# Sequence changes in a nanobody designed against a PqqD family protein

The starting design was a 113-residue nanobody directed at an HPr-rel-A system PqqD family protein from Rhodoferax koreense. All structures and changes in binding described here were computed, and none was measured experimentally.

Target sequence: MSLWSRAGSGEHVYREWPDEDHAVVYDAASGSTHLVELLGMEVLQLLESSPRTPAEIAEVLAARFDEQDGPAIVEYIKTTLLQLQDAGLVVSKSL

Starting nanobody: EVQLVESGGGVVQPGGSLRLSCVASRIRVSVNSFAWYRQTPGNQRDWLATIYSSGSTDYADSVKGRFTVSRDNAKNTVYLQMNSLRPEDTALYYCRDRLLGYWGQGTLVTVSS

Modelled complex:
Amino acid sequence: MSLWSRAGSGEHVYREWPDEDHAVVYDAASGSTHLVELLGMEVLQLLESSPRTPAEIAEVLAARFDEQDGPAIVEYIKTTLLQLQDAGLVVSKSL
Amino acid sequence: EVQLVESGGGVVQPGGSLRLSCVASRIRVSVNSFAWYRQTPGNQRDWLATIYSSGSTDYADSVKGRFTVSRDNAKNTVYLQMNSLRPEDTALYYCRDRLLGYWGQGTLVTVSS
């Protein structure tokens, strides 16, 4: 089981557009700009308030999907978290 | 898996109207954002309209005033109402969920006299 949090303490600025299916995340502390899936942006925004496990993130987002998709939702979240980690936007800690 | 199935395409004369449907499975239309695109052979897909989870909408300038995106939450369906159709609207029309980025198979609209 893993606890995920945003990397660093800097402010993140998010931008999305109606004709794009990605968002841009600007990290004010590093000056870095990242292109993320919209699910990635939503996951980052949830982690801005507190660290969360993949199950906790999935619980918040479960209303987006049919209830019979529970395991699939957790897998979408885990995949997204790994992508964000690869981009340096989140870190994990074993519990 | 999330699935999107478009329908309602067909052959129509200039000035005519069509209503496209996008039936979503495993993702709830009422709380997610969706967009409509179209594609002609040899070209990239052009964005047309977005309906946000809030129900707010945005449109490309080329279709504003002629096309209306809407949804029916009970049927888990997103619609594209197309009025005042022109030959240049002939294309394959796709819907896309904006959260996970899945595409439908597309439905063909042909506007010809």

Residues are numbered sequentially along each chain, without an antibody numbering scheme. The nanobody's CDR1 lay along the target's Ala63 to Asp69 stretch, with Arg28, Val31 and Asn32 against target Arg64. Framework Trp47 and CDR2 gathered around target Pro18. In CDR3, Arg96 and Arg98 formed salt bridges with target Asp21 and Glu16, while Leu99 and Leu100 covered a hydrophobic patch of target Leu39, Phe65 and Tyr76.

Each step mutated the best nanobody so far, called the parent, and was compared with it.

## Step 1: Arg28Gln + Val31Trp + Arg96Lys + Arg98Met

This combination was predicted to be strongly deleterious and was dropped. No reliable complex emerged, so the new contacts were unknown. It replaced three arginines that had bonded to the target and added bulk beside target Arg64, but no one mutation could be blamed.

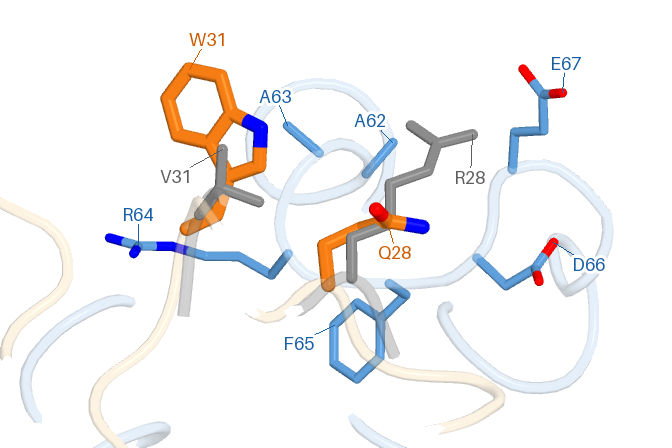
Arg28Gln and Val31Trp are shown beside target Ala62 to Glu67, with old side chains gray, new ones orange and target residues blue. Each close-up shows one of several predicted models, with close polar atoms joined by dashes; only those that persist from model to model count as bonds in the text.

## Step 2: Tyr102Arg

Arginine outperformed tyrosine in silico, giving a new parent. Both residues only grazed target Tyr76, although nanobody Val2 gained packing against target Phe65. Added positive charge may have suited this acidic target, but the direct contacts did not explain the gain.

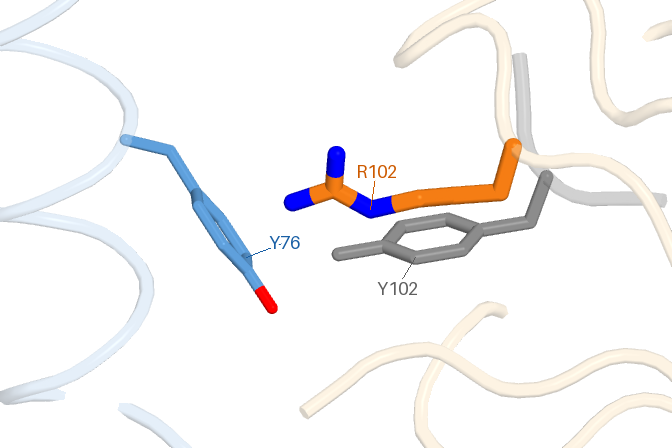
Tyr102Arg is shown with target Tyr76.

## Step 3: Arg26Lys + Asp58Tyr

The pair was predicted to be strongly beneficial and was carried forward. Lys26 lacked arginine's salt bridge to target Asp69 but still packed there and added a backbone hydrogen bond to target Asp66. Tyr58 lay against target Pro18, as aspartate had, and nanobody Tyr52 gained a hydrogen bond to target Glu16. Aromatic rings pack well on proline, and removing a negative charge near an acidic loop may have helped, though neither mutation was tested alone.

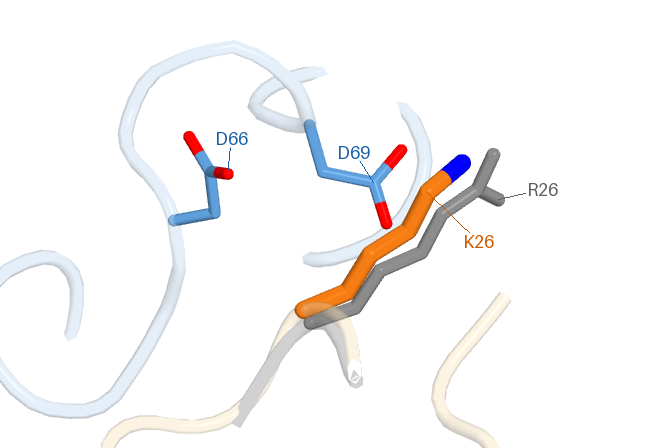
Arg26Lys is shown with target Asp66 and Asp69.

## Step 4: Asn32Tyr + Tyr52Leu

This variant underperformed by a wide margin in silico and was set aside. Tyr32 still packed against target Arg64 but lost asparagine's hydrogen bonds to its backbone and side chain. Leu52 made no lasting contact where tyrosine had reached target Glu16 and Pro18. Either loss could have contributed.

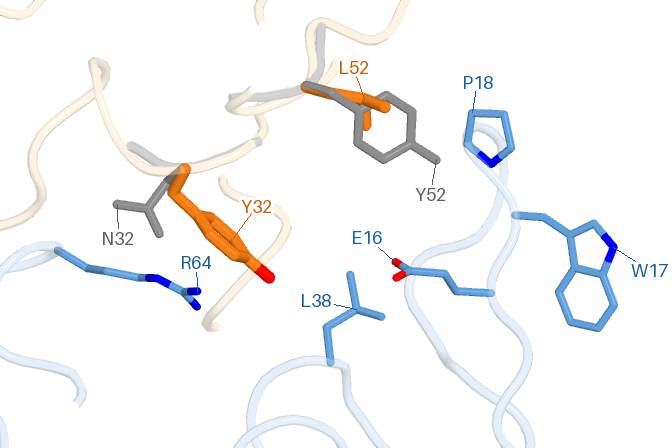
Asn32Tyr and Tyr52Leu are shown with target Glu16, Trp17, Pro18, Leu38 and Arg64.

## Step 5: Leu99Phe

The mutation was predicted to be neutral, so the parent stayed. Phenylalanine kept leucine's contacts with target Leu39, Arg64 and Phe65 and also reached Glu42 and Leu61. Nanobody Ile27 and Arg28 lost some packing, perhaps offsetting that gain, and Arg96 switched its salt bridge from target Asp21 to Glu37.

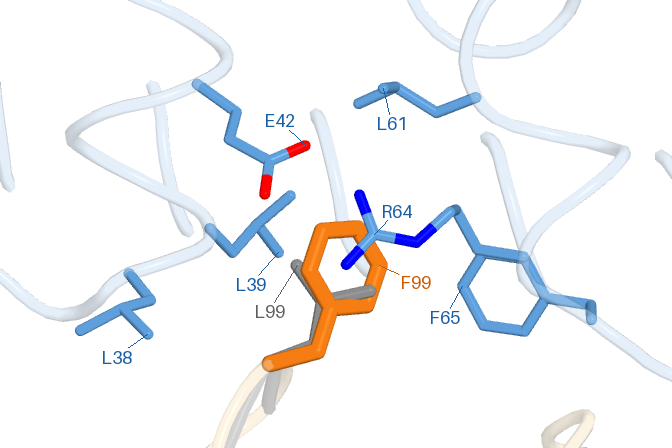
Leu99Phe is shown with target Leu38, Leu39, Glu42, Leu61, Arg64 and Phe65.

## Step 6: Arg98Pro

Proline was predicted to be highly deleterious and was not kept. The complex could no longer be modelled with confidence. Arginine had paired with target Glu16, hydrogen-bonded to the backbone of Trp17 and Glu20, and packed on Leu38. Proline cannot donate such bonds and may also have distorted CDR3.

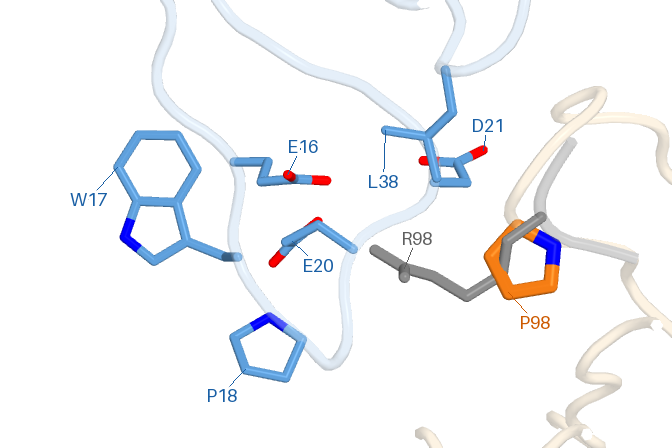
Arg98Pro is shown with target Glu16, Trp17, Pro18, Glu20, Asp21 and Leu38.

## Step 7: Lys26Arg + Tyr52Leu + Ser53Asn + Arg102Tyr

The variant underperformed in silico, leaving the parent in place. Arg26 kept the backbone bond to target Asp66 but lost packing on Asp69. Leu52 again lost tyrosine's contacts, Asn53 merely brushed target Arg64, and nanobody Val2 lost its hold on target Tyr76. Reversing the favorable mutation of step 2 plausibly accounted for part of the decline.

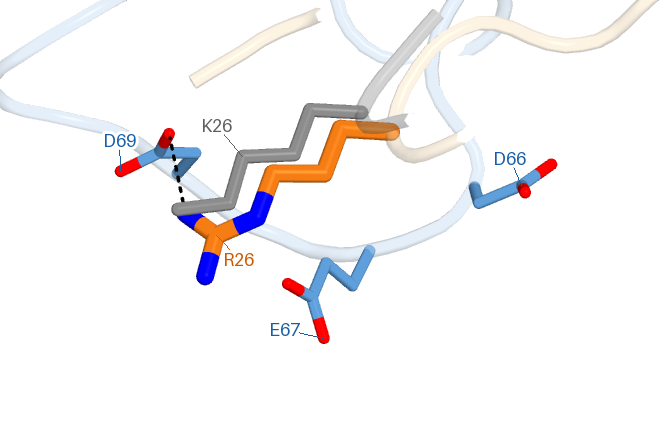
Lys26Arg is shown with target Asp66, Glu67 and Asp69.

## Step 8: Leu99Val

Valine was predicted to be deleterious and was discarded. It only skimmed target Leu39, Arg64 and Phe65, where leucine had packed, and the backbone bond to Leu39 disappeared. The shorter side chain probably could not fill the site.

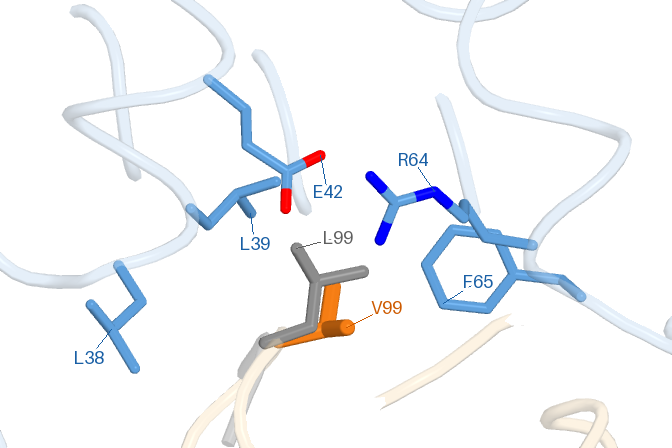
Leu99Val is shown with target Leu38, Leu39, Glu42, Arg64 and Phe65.

## Step 9: Arg28Leu

Leucine performed on a par with arginine in silico and was not adopted. It lost a salt bridge to target Glu67 and a hydrogen bond to the Phe65 backbone, but kept the backbone bond to Arg64 and packed along Arg64, Phe65 and Asp66. Main-chain pairing and packing apparently sufficed without the charge.

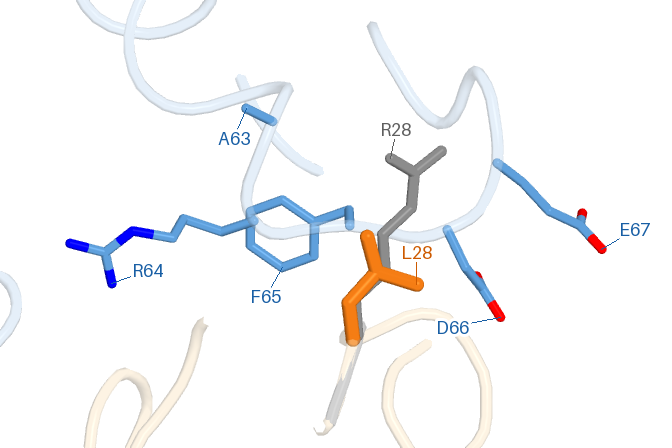
Arg28Leu is shown with target Ala63 to Glu67.

## Step 10: Tyr52Asn + Arg98Lys + Leu99Phe + Leu100Met

Together these mutations were predicted to be beneficial, and the variant became the parent. Asn52 and Lys98 gave up their predecessors' bonds to target Glu16, but Lys98 hydrogen-bonded to the backbone of target Trp17, Pro18 and Leu38. Phe99 added packing on target Leu38, and Met100 reached target Leu39 as well as Phe65 and Tyr76. In CDR1, Lys26 and Arg28 gained salt bridges to target Glu67 and Asp66, respectively. Fuller hydrophobic coverage may have helped, but since Leu99Phe alone had been neutral, the gain seemed to require one or more of the others.

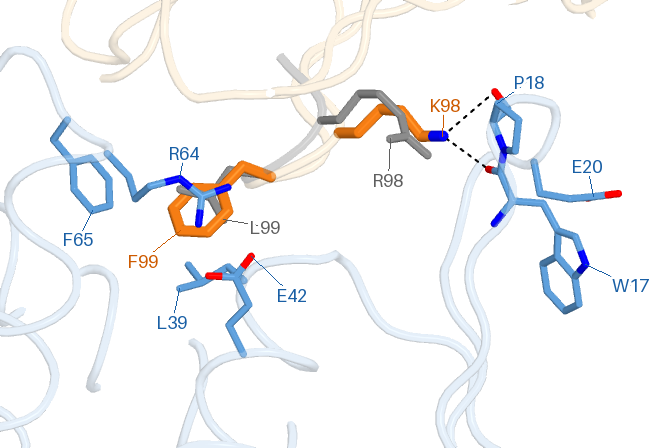
Leu99Phe and Arg98Lys are shown with target Trp17, Pro18, Glu20, Leu39, Glu42, Arg64 and Phe65.

## Step 11: Lys26Gln + Gly101Tyr

The double mutant fell far short of the parent in silico and was dropped. Gln26 traded the salt bridge to target Glu67 for a hydrogen bond to target Tyr76. Tyr101 packed against target Asp21, His22, Glu37 and Leu38, where glycine had made little contact, while nanobody Arg28 and Tyr37 lost bonds to target Asp66 and Asp21. Lost charge or crowding may have outweighed the added packing.

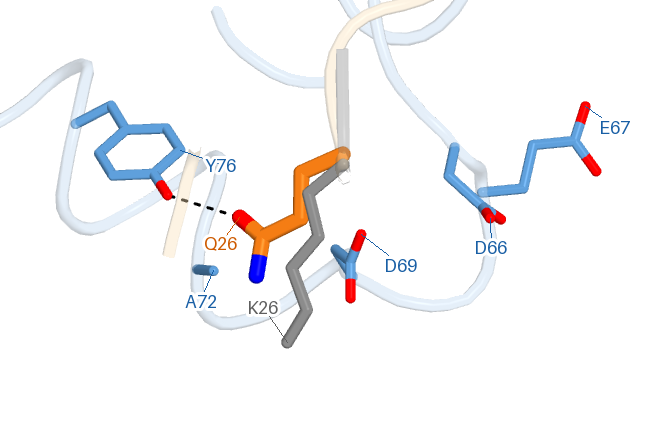
Lys26Gln is shown with target Asp66, Glu67, Asp69, Ala72 and Tyr76.

## Step 12: Ile27Glu + Thr50Met

A large deleterious effect was predicted, and the parent was retained. The variant had no dependable binding pose. Ile27 had lain lightly against target Arg64 to Asp66, so glutamate may have met repulsion from that acidic loop. Methionine also lacks the hydroxyl with which Thr50 had bonded to the backbone of target Pro18.

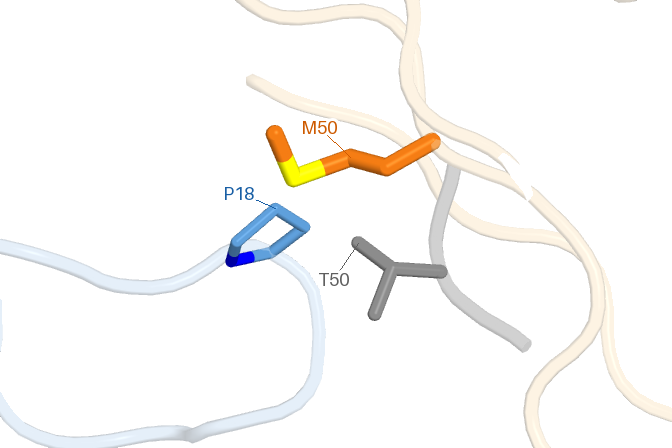
Thr50Met is shown with target Pro18.

## Step 13: Tyr58Arg + Phe99Ser

This pair underperformed severely in silico and went no further. Its placement on the target was too uncertain to interpret. The mutations removed one ring from target Pro18 and another from the patch around target Leu39 and Phe65, probably weakening two packing sites at once.

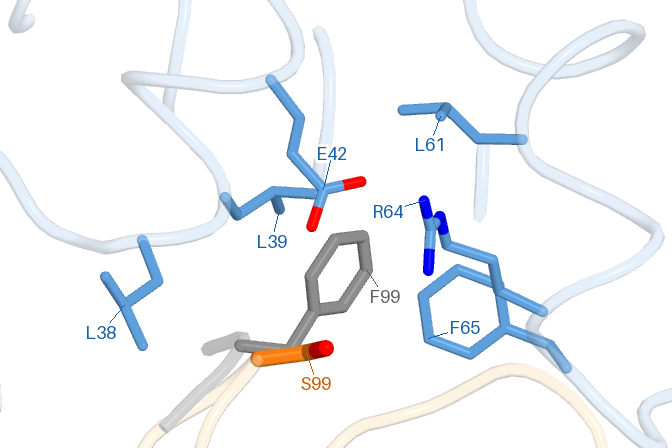
Phe99Ser is shown with target Leu38, Leu39, Glu42, Leu61, Arg64 and Phe65.

## Step 14: Phe99Val + Gly101Ser

The prediction was strongly deleterious, and the parent stood. Val99 packed only on target Leu39, losing Leu38, Arg64, Phe65 and the backbone bond. Ser101, like glycine, hardly reached target Glu37. Step 8 made valine the likelier cause, though serine could have contributed.

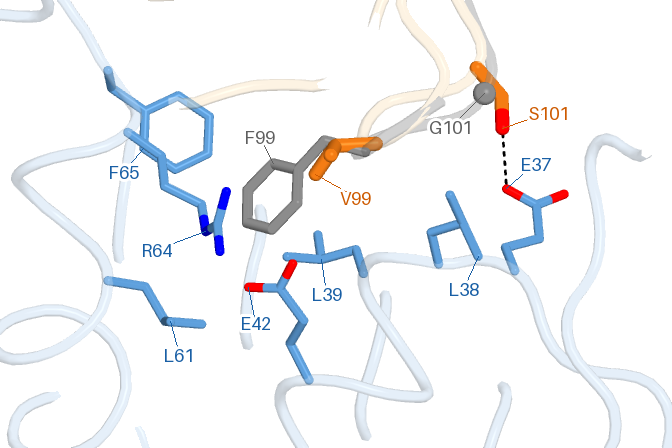
Phe99Val and Gly101Ser are shown with target Glu37, Leu38, Leu39, Glu42, Leu61, Arg64 and Phe65.

## Step 15: Lys26Arg + Ser33Gly + Phe99Leu + Arg102Tyr

These mutations underperformed in silico and were not carried forward. Arg26 kept the salt bridge to target Glu67 but packed less, and Gly33 lost a faint contact with target Leu38. Leu99 held target Leu39 and Phe65 but no longer packed on Leu38 or Arg64. Neither residue at position 102 made steady contact, and the cost could not be apportioned.

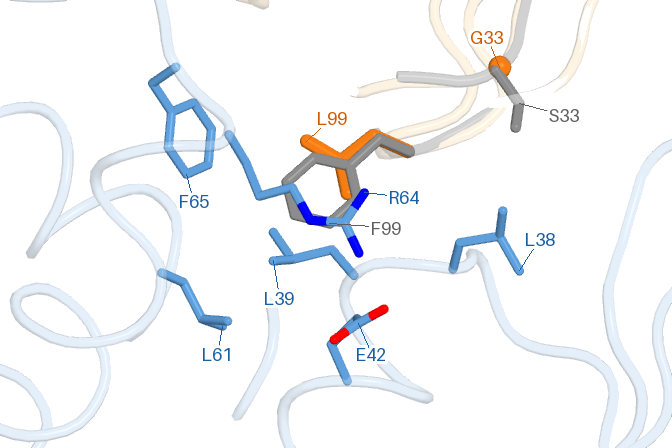
Phe99Leu and Ser33Gly are shown with target Leu38, Leu39, Glu42, Leu61, Arg64 and Phe65.

## Step 16: Val31Gly + Phe99Asn

Predicted to be deleterious, this variant was also set aside. Gly31 lost valine's packing and backbone bond with target Arg64, and neighboring Asn32 lost a hydrogen bond to that residue. Asn99 kept the backbone bond to target Leu39 but none of phenylalanine's packing, as expected for a small polar group on a hydrophobic surface.

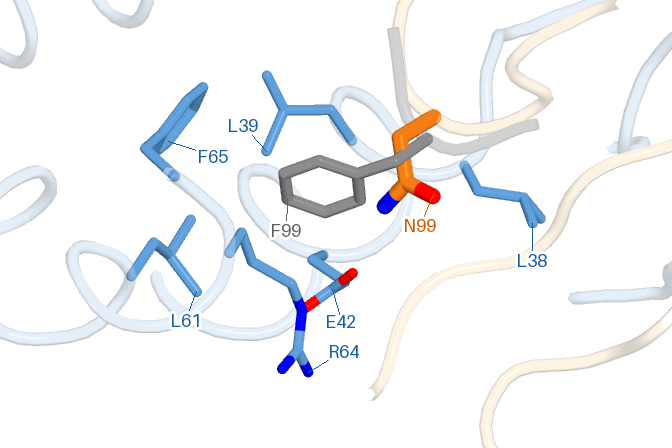
Phe99Asn is shown with target Leu38, Leu39, Glu42, Leu61, Arg64 and Phe65.

## The final design and the target's preferences

The best design came from step 10. It carried Arg26Lys, Tyr52Asn, Asp58Tyr, Arg98Lys, Leu99Phe, Leu100Met and Tyr102Arg, had a confidently modelled interface, and far outperformed the start in silico.

Final nanobody: EVQLVESGGGVVQPGGSLRLSCVASKIRVSVNSFAWYRQTPGNQRDWLATINSSGSTYYADSVKGRFTVSRDNAKNTVYLQMNSLRPEDTALYYCRDKFMGRWGQGTLVTVSS

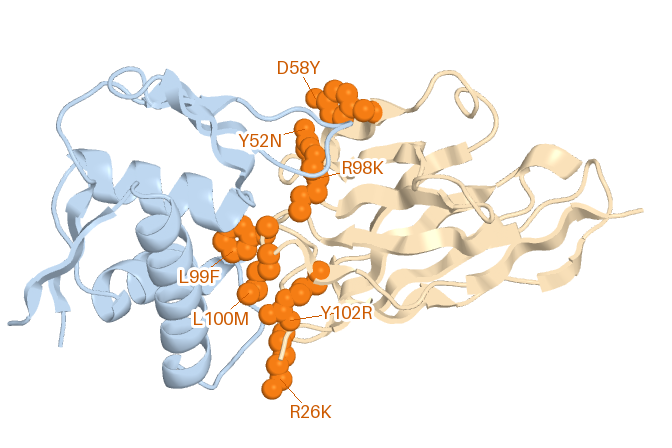
The final complex is shown with the target pale blue, the nanobody pale orange and side chains that differ from the start as orange spheres.

The predictions favored a large hydrophobic residue, leucine or phenylalanine, at nanobody position 99, against target Leu39, Arg64 and Phe65, with Met100 extending coverage to target Tyr76. At position 98 they favored a long basic side chain able to bond to the backbone around target Trp17. Target Pro18 was held by nanobody Trp47, Thr50 and Tyr58, while the Tyr52 contact with target Glu16 appeared dispensable.

In CDR1, the favored designs kept Val31 and Asn32 on target Arg64 and Lys26 beside the acidic Asp66 loop, while position 28 accepted arginine or leucine. Arginine was preferred to tyrosine at 102 despite little direct contact.

The clearest mutations to avoid were proline at 98 and valine at 99. On evidence from combined mutations only, the predictions also disfavored small polar residues at 99, glutamate at 27, methionine at 50, tyrosine at 32 and replacement of Gly101.